# Fitting an antibody Fv to a Treponema P-II protein

This site on a Treponema protein of the nitrogen regulatory P-II family posed a mixed chemical problem. An acidic helix lay beside a helix bearing lysines and leucines, followed by a loop with exposed hydrophobic side chains. A binder had to cover the greasy surface while accommodating charges of both signs around it.

Target sequence: MQENVNDSSSKNLVRIEIICSQALEEDFNEEFKNAGVAKRYTKISPVMGAGYSNPHLGDAVWPQLNLMYIIYCDDDEAKKIQDIVVKLRKLFITEGIACFIGRGTEV

Starting Fv: VH: QVQLQQSGPRLVRPSQTLSLTCAISGDSVSNPYSWWSWIRQSPSRGLEWLGRTLVRPRPRNDYAVSVKSRITVNPDTSRNQFTLQLNSVTPEDTALYYCARSSVDADSLKGVSFDYWGQGTLVTVSS VL: QSALTQPASVSGSPGQSITISCTGTSSNVRYFDLLNWYQQHPDKAPKVLLYEVSKRASGVSSRFSGSKSGNTASLTISGLQAEDQADYHCSSLDSNGDVVFGGGTKLTVL

Predicted structure:
């Protein structure tokens, strides 16, 4: 019944994509710093996109005013990052924040 | 138990600054899950939100468009309170002023609802 | 026209059900899923009853329920009691993201 969880988790990372208004950049940076997460990330700014003002994301701002974080991390760190996203979405309800979670294998 | 206790002068002359203080017990003004607001109520305009402050994750203030040029809301972490300053008042600023908390919850979007209110301070702006 | 529209007054008898409406404009419905209801007795601060249209705040009786259809939200009070006599305010966000309140509804219990 026991699987080799360590080998899977060391090579099978969580991929987190966060798309938000540039107005929230410093808020995300401060939350990441305080929680000790997202030390390895790629950030793309500015990011253009259509549809972020659509119902799926609530009130996405103009595409030119967004940024994207891409973070690969383990499951424990991913949970902390998700908690940060949920908190900031609730604190800044008029700011569009999207968060997508997938899996990635580092080669 | 969270309580909000207001203080400040009740009579202000036109063109002067209206200043009110809201002291917090049972919570912290720097609570990273809470916004701290000022709201006023008058017979002519009903309830009117004026502005709010958030201390953490980093300092933020949001002000209603109608008063944005005249308002300041300041937290004071050492005294666990926050203040309203409204400059250049006129008789139209006569109202019952409240402070209030809005708080986020892990399972909801409560952040726009006000769960605790001060007792209210009637401020008259008159010569 | 950023205000939420409520009837000025409604009335009912003990034991009846009553409904108070809150109507936004079509241009302001973006945040209507965040609509709140407050109860305010004379000389008291408002007290939150419902948030996110239909969710009851802690300690609020199940006699209070909320719904929406289009850009109109409704507060329903069942089993009306004398202590329900108060002013009722709806609240949401306007197109600027500012908090806005309805004009208020005075409920009289006959």
């Amino acid at each position: 019944m026991q699987e080799n969880v360590n080998d899977s988790s060391s090579k099978n990372l969580v991929r987190i994509e966060i798309i938000c208004s540039q107005a929230l950049e410093e808020d995300f940076n401060e939350e990441f710093k305080n929680a000790g997460v997202a030390k390895r990330y790629t950030k793309i700014s500015p990011v253009m996109g259509a549809g972020y003002s659509n119902p799926h994301l609530g009130d996405a701002v103009w595409p030119q005013l967004n940024l994207m974080y891409i973070i690969y991390c383990d499951d424990d760190e991913a949970k902390k990052i998700q908690d940060i996203v949920v908190k900031l979405r609730k604190l800044f309800i008029t700011e569009g924040i999207a968060c997508f979670i997938g899996r990635g294998t580092e080669v | 138990q969270v309580q909000l206790q207001q203080s400040g002068p009740r009579l202000v002359r036109p063109s002067q600054t209206l200043s009110l203080t809201c002291a917090i017990s049972g919570d912290s003004v720097s609570n990273p899950y809470s916004w701290w607001s000022w709201i006023r109520q008058s017979p002519s305009r009903g309830l009117e939100w004026l502005g709010r402050t958030l201390v953490r994750p980093r300092p933020r203030n949001d002000y209603a468009v109608s008063v944005k040029s005249r308002i300041t809301v300041n937290p004071d972490t050492s005294r666990n309170q926050f203040t309203l300053q409204l400059n250049s008042v006129t008789p139209e600023d006569t109202a019952l002023y409240y402070c209030a908390r809005s708080s986020v919850d892990a399972d909801s979007l409560k952040g726009v609802s006000f769960d605790y209110w001060g007792q209210g301070t009637l401020v008259t702006v008159s010569s | 026209q950023s205000a939420l529209t409520q009837p000025a007054s409604v009335s009912g008898s003990p034991g009846q059900s009553i409904t108070i409406s809150c109507t936004g404009t079509s241009s302001n419905v973006r945040y209507f899923d965040l609509l709140n209801w407050y109860q305010q007795h004379p000389d008291k601060a408002p007290k939150v009853l419902l948030y996110e249209v239909s969710k009851r705040a802690s300690g609020v009786s199940s006699r209070f329920s909320g719904s929406k259809s289009g850009n109109t939200a409704s507060l329903t009070i069942s089993g009306l009691q004398a202590e329900d006599q108060a002013d009722y305010h709806c609240s949401s966000l306007d197109s600027n993201g500012d908090v806005v309140f309805g004009g208020g509804t005075k409920l009289t219990v006959l």

H: and L: mark the binder's heavy and light chains, numbered sequentially, and target residues carry no prefix. All structures and outcomes were computed rather than measured, with each effect inferred by comparing predicted interfaces. Each mutant was built on the best design so far, called the reference, and judged against it.

## L to D at H:54, R to K at H:60, D to E at H:107

Combining L to D at position H:54, R to K at position H:60 and D to E at position H:107 was predicted to destabilize the complex greatly. In the reference, H:L54 lay against L91 and F92, while H:R60 paired with D27, touched F92 and hydrogen-bonded to the A23 backbone. H:D107 had no consistent partner.

The mutant could not be placed reliably. A carboxylate facing hydrophobic residues was a plausible cause, although lysine also lacks arginine's flat, hydrogen-bonding head.

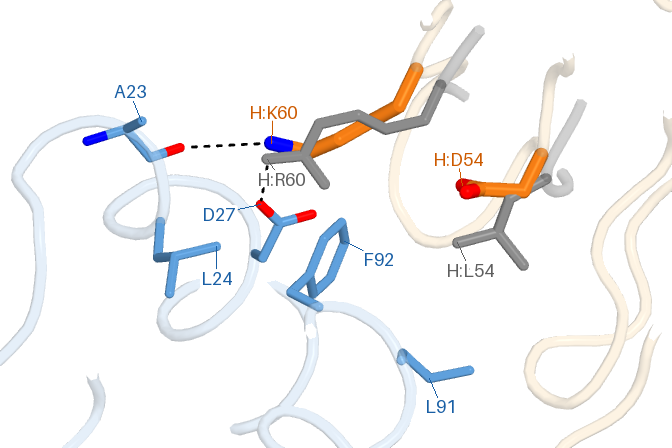
L to D at H:54 and R to K at H:60 near A23, D27, L91 and F92, with old side chains gray, new ones orange and target residues blue. The close-ups each come from a single predicted structure, whose polar contacts are dashed; the discussion ignores those that don't recur across predictions.

## W to M at H:35

With W to M at position H:35, the modelled interaction got much weaker. The tryptophan had rested on F92 and hydrogen-bonded to the L91 backbone. Methionine offers neither a ring nor a side-chain donor, which may explain why no dependable binding arrangement emerged.

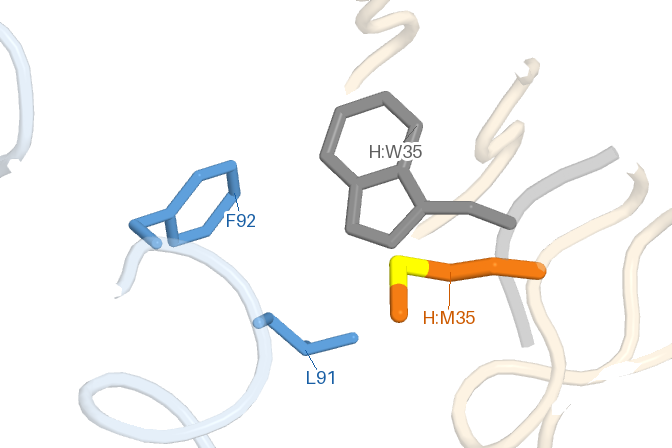
W to M at H:35, beside L91 and F92.

## D to E at H:105

D to E at position H:105 was predicted to stabilize the complex, and this mutant became the reference. Neither acid touched the target consistently. Elsewhere, H:Y33 gained contact with E31 and H:R58 lost its salt bridge to D27, shifts that did not clearly explain the gain.

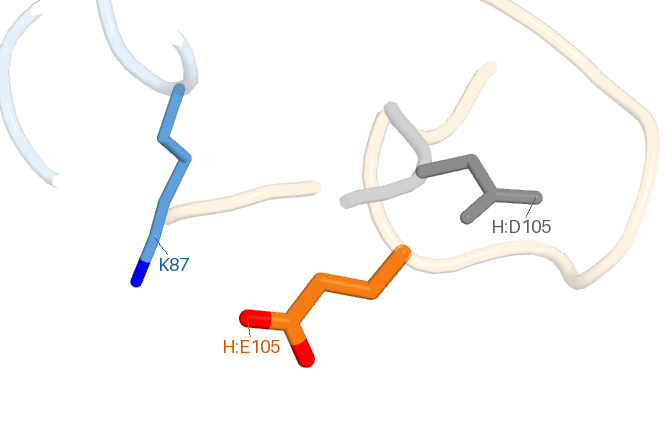
D to E at H:105 near K87, with the old binder overlaid on the new pose.

## Y to Q at H:33

The modelled interaction weakened sharply after Y to Q at position H:33. Tyrosine had lain against E31 and K87 and hydrogen-bonded to E31, whereas glutamine only grazed L91. A broad ring probably spanned the neighboring helices better than a flexible amide could.

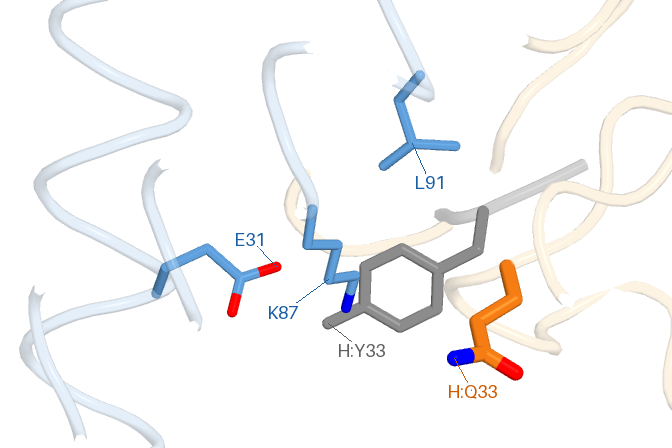
Y to Q at H:33, with E31, K87 and L91.

## G to P at L:97

G to P at position L:97 made the modelled interaction weaker. Proline sat more closely against T94 than glycine had, but H:V112 lost contact with I93. Its rigid ring may have reshaped CDR-L3 at the expense of nearby packing.

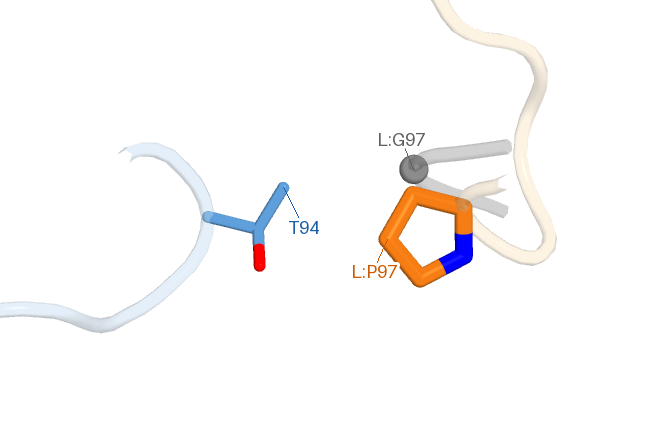
G to P at L:97, next to T94.

## K to P at H:110

K to P at position H:110 strengthened the modelled interaction and was carried forward. The binder's lysine had pressed against K90, bringing positive charges together. Proline only brushed K90 and I93, while H:V104 reached K87 and the H:S108 backbone gained a hydrogen bond to K90. Relief of repulsion was a likely reason, perhaps helped by a stiffer CDR-H3.

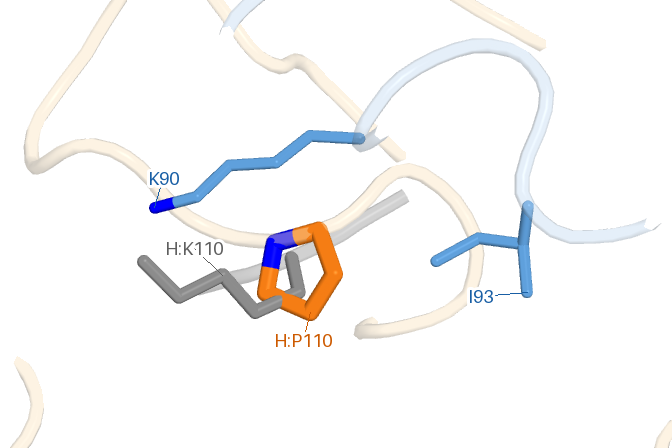
K to P at H:110, with K90 and I93.

## V to Y at H:104

V to Y at position H:104 was predicted to destabilize the complex. Valine had nestled among K87, K90 and L91, and tyrosine kept the lysine contacts but lost L91. The larger ring apparently fitted this spot less well.

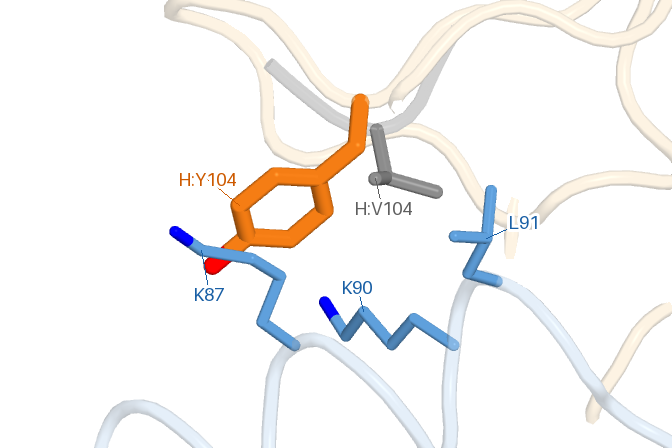
V to Y at H:104, among K87, K90 and L91.

## S to G at H:108

S to G at position H:108 left predicted stability essentially unchanged, so serine stayed. The backbone hydrogen bond to K90 gave way to a glancing contact, suggesting that this bond contributed little.

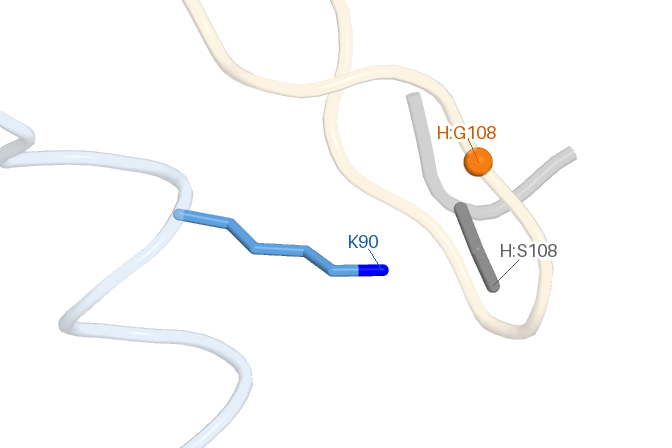
S to G at H:108, beside K90.

## P to A at H:57, R to Y at H:58, G to K at H:111

Together, P to A at position H:57, R to Y at position H:58 and G to K at position H:111 made little difference to the modelled interaction and were not kept. H:57 drew away from E26 and D27, H:58 lost its salt bridge to E26, and backbone bonds from H:108 and H:111 to K90 disappeared. Meanwhile H:R56 paired with D27 and E31, and H:L54 met L91. The gains may have offset the losses.

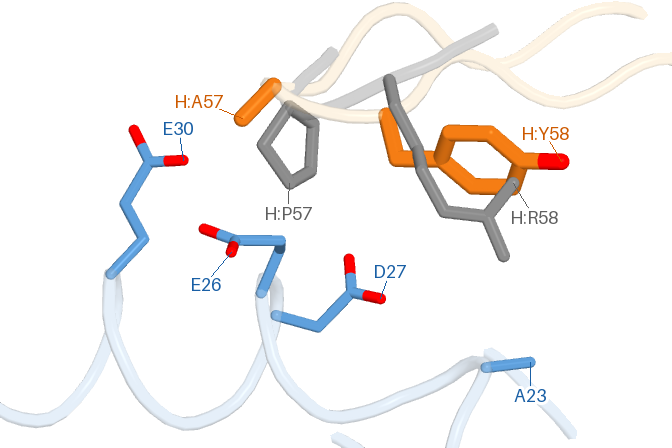
P to A at H:57 and R to Y at H:58, with A23, E26, D27 and E30.

## L to D at H:109, L to M at L:34, L to W at L:93

A mutant with L to D at position H:109, L to M at position L:34 and L to W at position L:93 was predicted to be about as stable as the reference, which remained in place. H:D109 formed a salt bridge with K90, L:M34 kept contact with I93, and L:W93 covered I93 and T94. However, H:S108 and H:G111 lost their backbone bonds to K90, possibly cancelling the benefit.

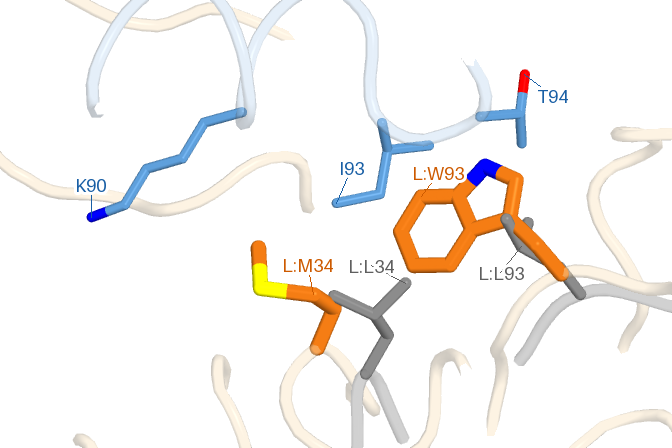
L to W at L:93 and L to M at L:34, with K90, I93 and T94.

## W to F at H:35

After W to F at position H:35, the modelled interaction got weaker. Phenylalanine preserved packing against L91 and F92 but could not hydrogen-bond to the L91 backbone. Alongside the heavier predicted loss with methionine, this suggested that both tryptophan's aromatic surface and its NH mattered.

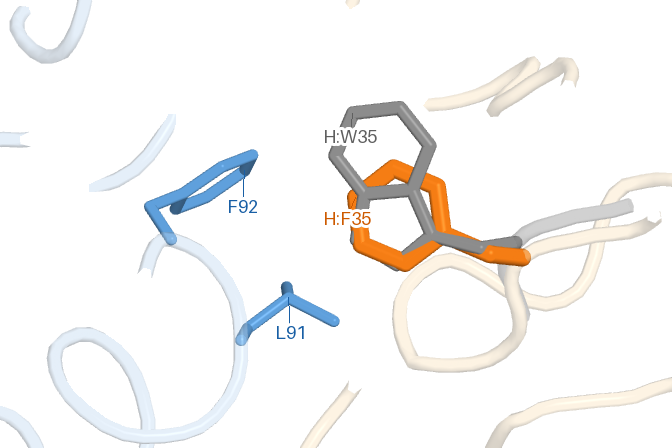
W to F at H:35, beside L91 and F92.

## P to N at H:57, P to V at H:59, F to M at L:32

P to N at position H:57, P to V at position H:59 and F to M at position L:32 were jointly predicted to stabilize the complex, giving a new reference. H:N57 hydrogen-bonded to D27 and touched E30, replacing proline's packing against E26 and D27. The other mutated positions had no lasting target contact before or after.

H:R56 gained salt bridges to D27 and E31, and H:L54 met L91, while H:R58 left E26 and L:Y31 eased away from T94. Removing the prolines may have let CDR-H2 settle along the acidic helix, but no single mutation could be credited.

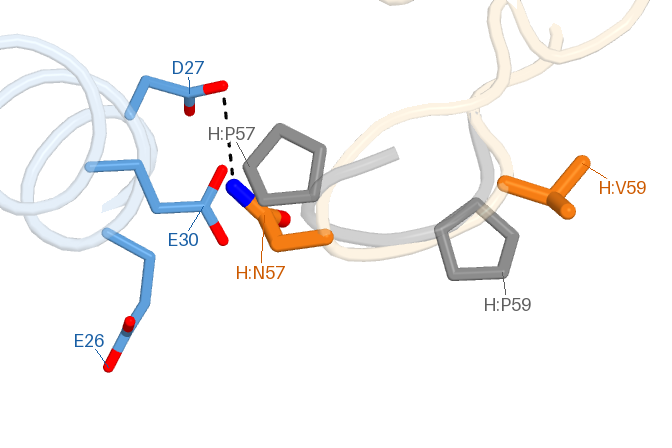
P to N at H:57 and P to V at H:59, with E26, D27 and E30.

## Y to W at H:33, V to L at H:104, L to V at L:34

With Y to W at position H:33, V to L at position H:104 and L to V at position L:34, the modelled interaction held steady, and the reference was retained. H:W33 lost the hydrogen bond to E31 but extended its packing to L88 and L91, perhaps an even trade. Both aliphatic replacements kept their predecessors' partners.

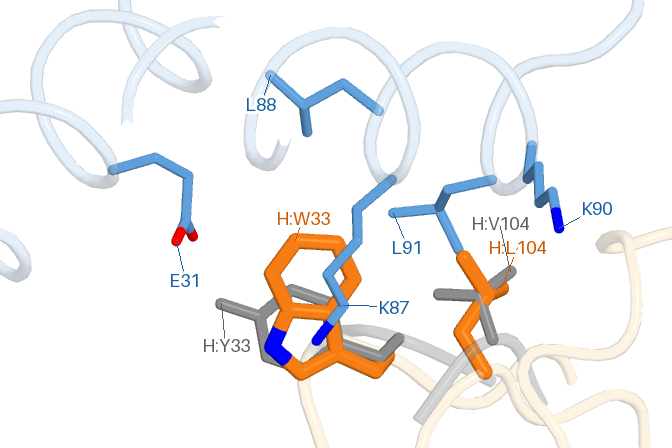
Y to W at H:33 and V to L at H:104, with E31, K87, L88, K90 and L91.

## Y to H at L:31

Y to H at position L:31 was predicted to be neutral and was not adopted. Tyrosine skimmed T94 and histidine skimmed the target's L57 and D59, consistent with a peripheral position.

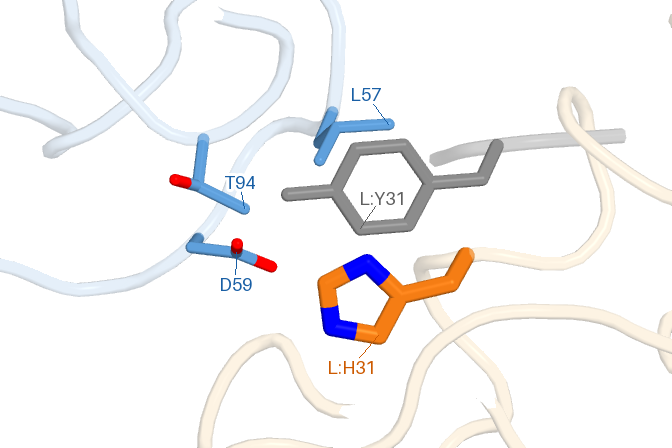
Y to H at L:31, with target residues L57, D59 and T94.

## Y to H at H:33, R to F at H:58, G to E at H:111

Y to H at position H:33, R to F at position H:58 and G to E at position H:111 made the modelled interaction far weaker. H:H33 kept K87 but lost E31, and H:58 remained marginal. H:E111 gave up glycine's backbone bond to K90, instead touching L91 and I93 and bonding to the I93 backbone. H:N57 also lost its bond to D27, and H:R56 left F92. The loss of E31 echoed the glutamine mutant, though the cause was not isolated.

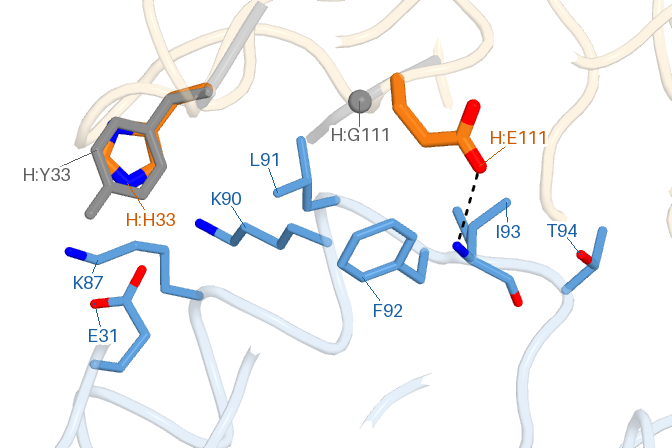
Y to H at H:33 and G to E at H:111, with E31, K87, K90, L91 and I93.

## The highest-ranked design

The best variant carried D to E at H:105, K to P at H:110, P to N at H:57, P to V at H:59 and F to M at L:32. Its interface was confidently predicted, and its modelled interaction was much stronger than that of the starting Fv.

Final Fv: VH: QVQLQQSGPRLVRPSQTLSLTCAISGDSVSNPYSWWSWIRQSPSRGLEWLGRTLVRNRVRNDYAVSVKSRITVNPDTSRNQFTLQLNSVTPEDTALYYCARSSVEADSLPGVSFDYWGQGTLVTVSS VL: QSALTQPASVSGSPGQSITISCTGTSSNVRYMDLLNWYQQHPDKAPKVLLYEVSKRASGVSSRFSGSKSGNTASLTISGLQAEDQADYHCSSLDSNGDVVFGGGTKLTVL

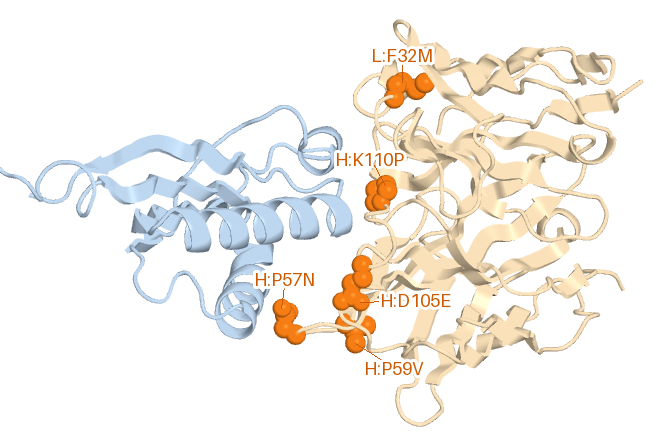
The whole final complex, with the target pale blue, the binder pale orange and side chains that differ from the start as orange spheres.

## What this target wants

The predictions favored a hydrophobic center on L91 and F92, covered by H:W35 with its backbone-directed hydrogen bond and by H:L54. They also favored a large aromatic at H:33 spanning E31 and K87, and an aliphatic residue at H:104 reaching L91. Various nonpolar side chains at L:34 kept contact with I93.

Along the acidic helix, the preferred design placed arginines at H:56 and H:60 and a hydrogen-bond donor at H:57. Near K90, it used backbone contacts and an uncharged proline at H:110.

The predictions argued against lysine at H:110, smaller replacements at H:33 or H:35, tyrosine at H:104, proline at L:97 and, less certainly, an acid at H:54.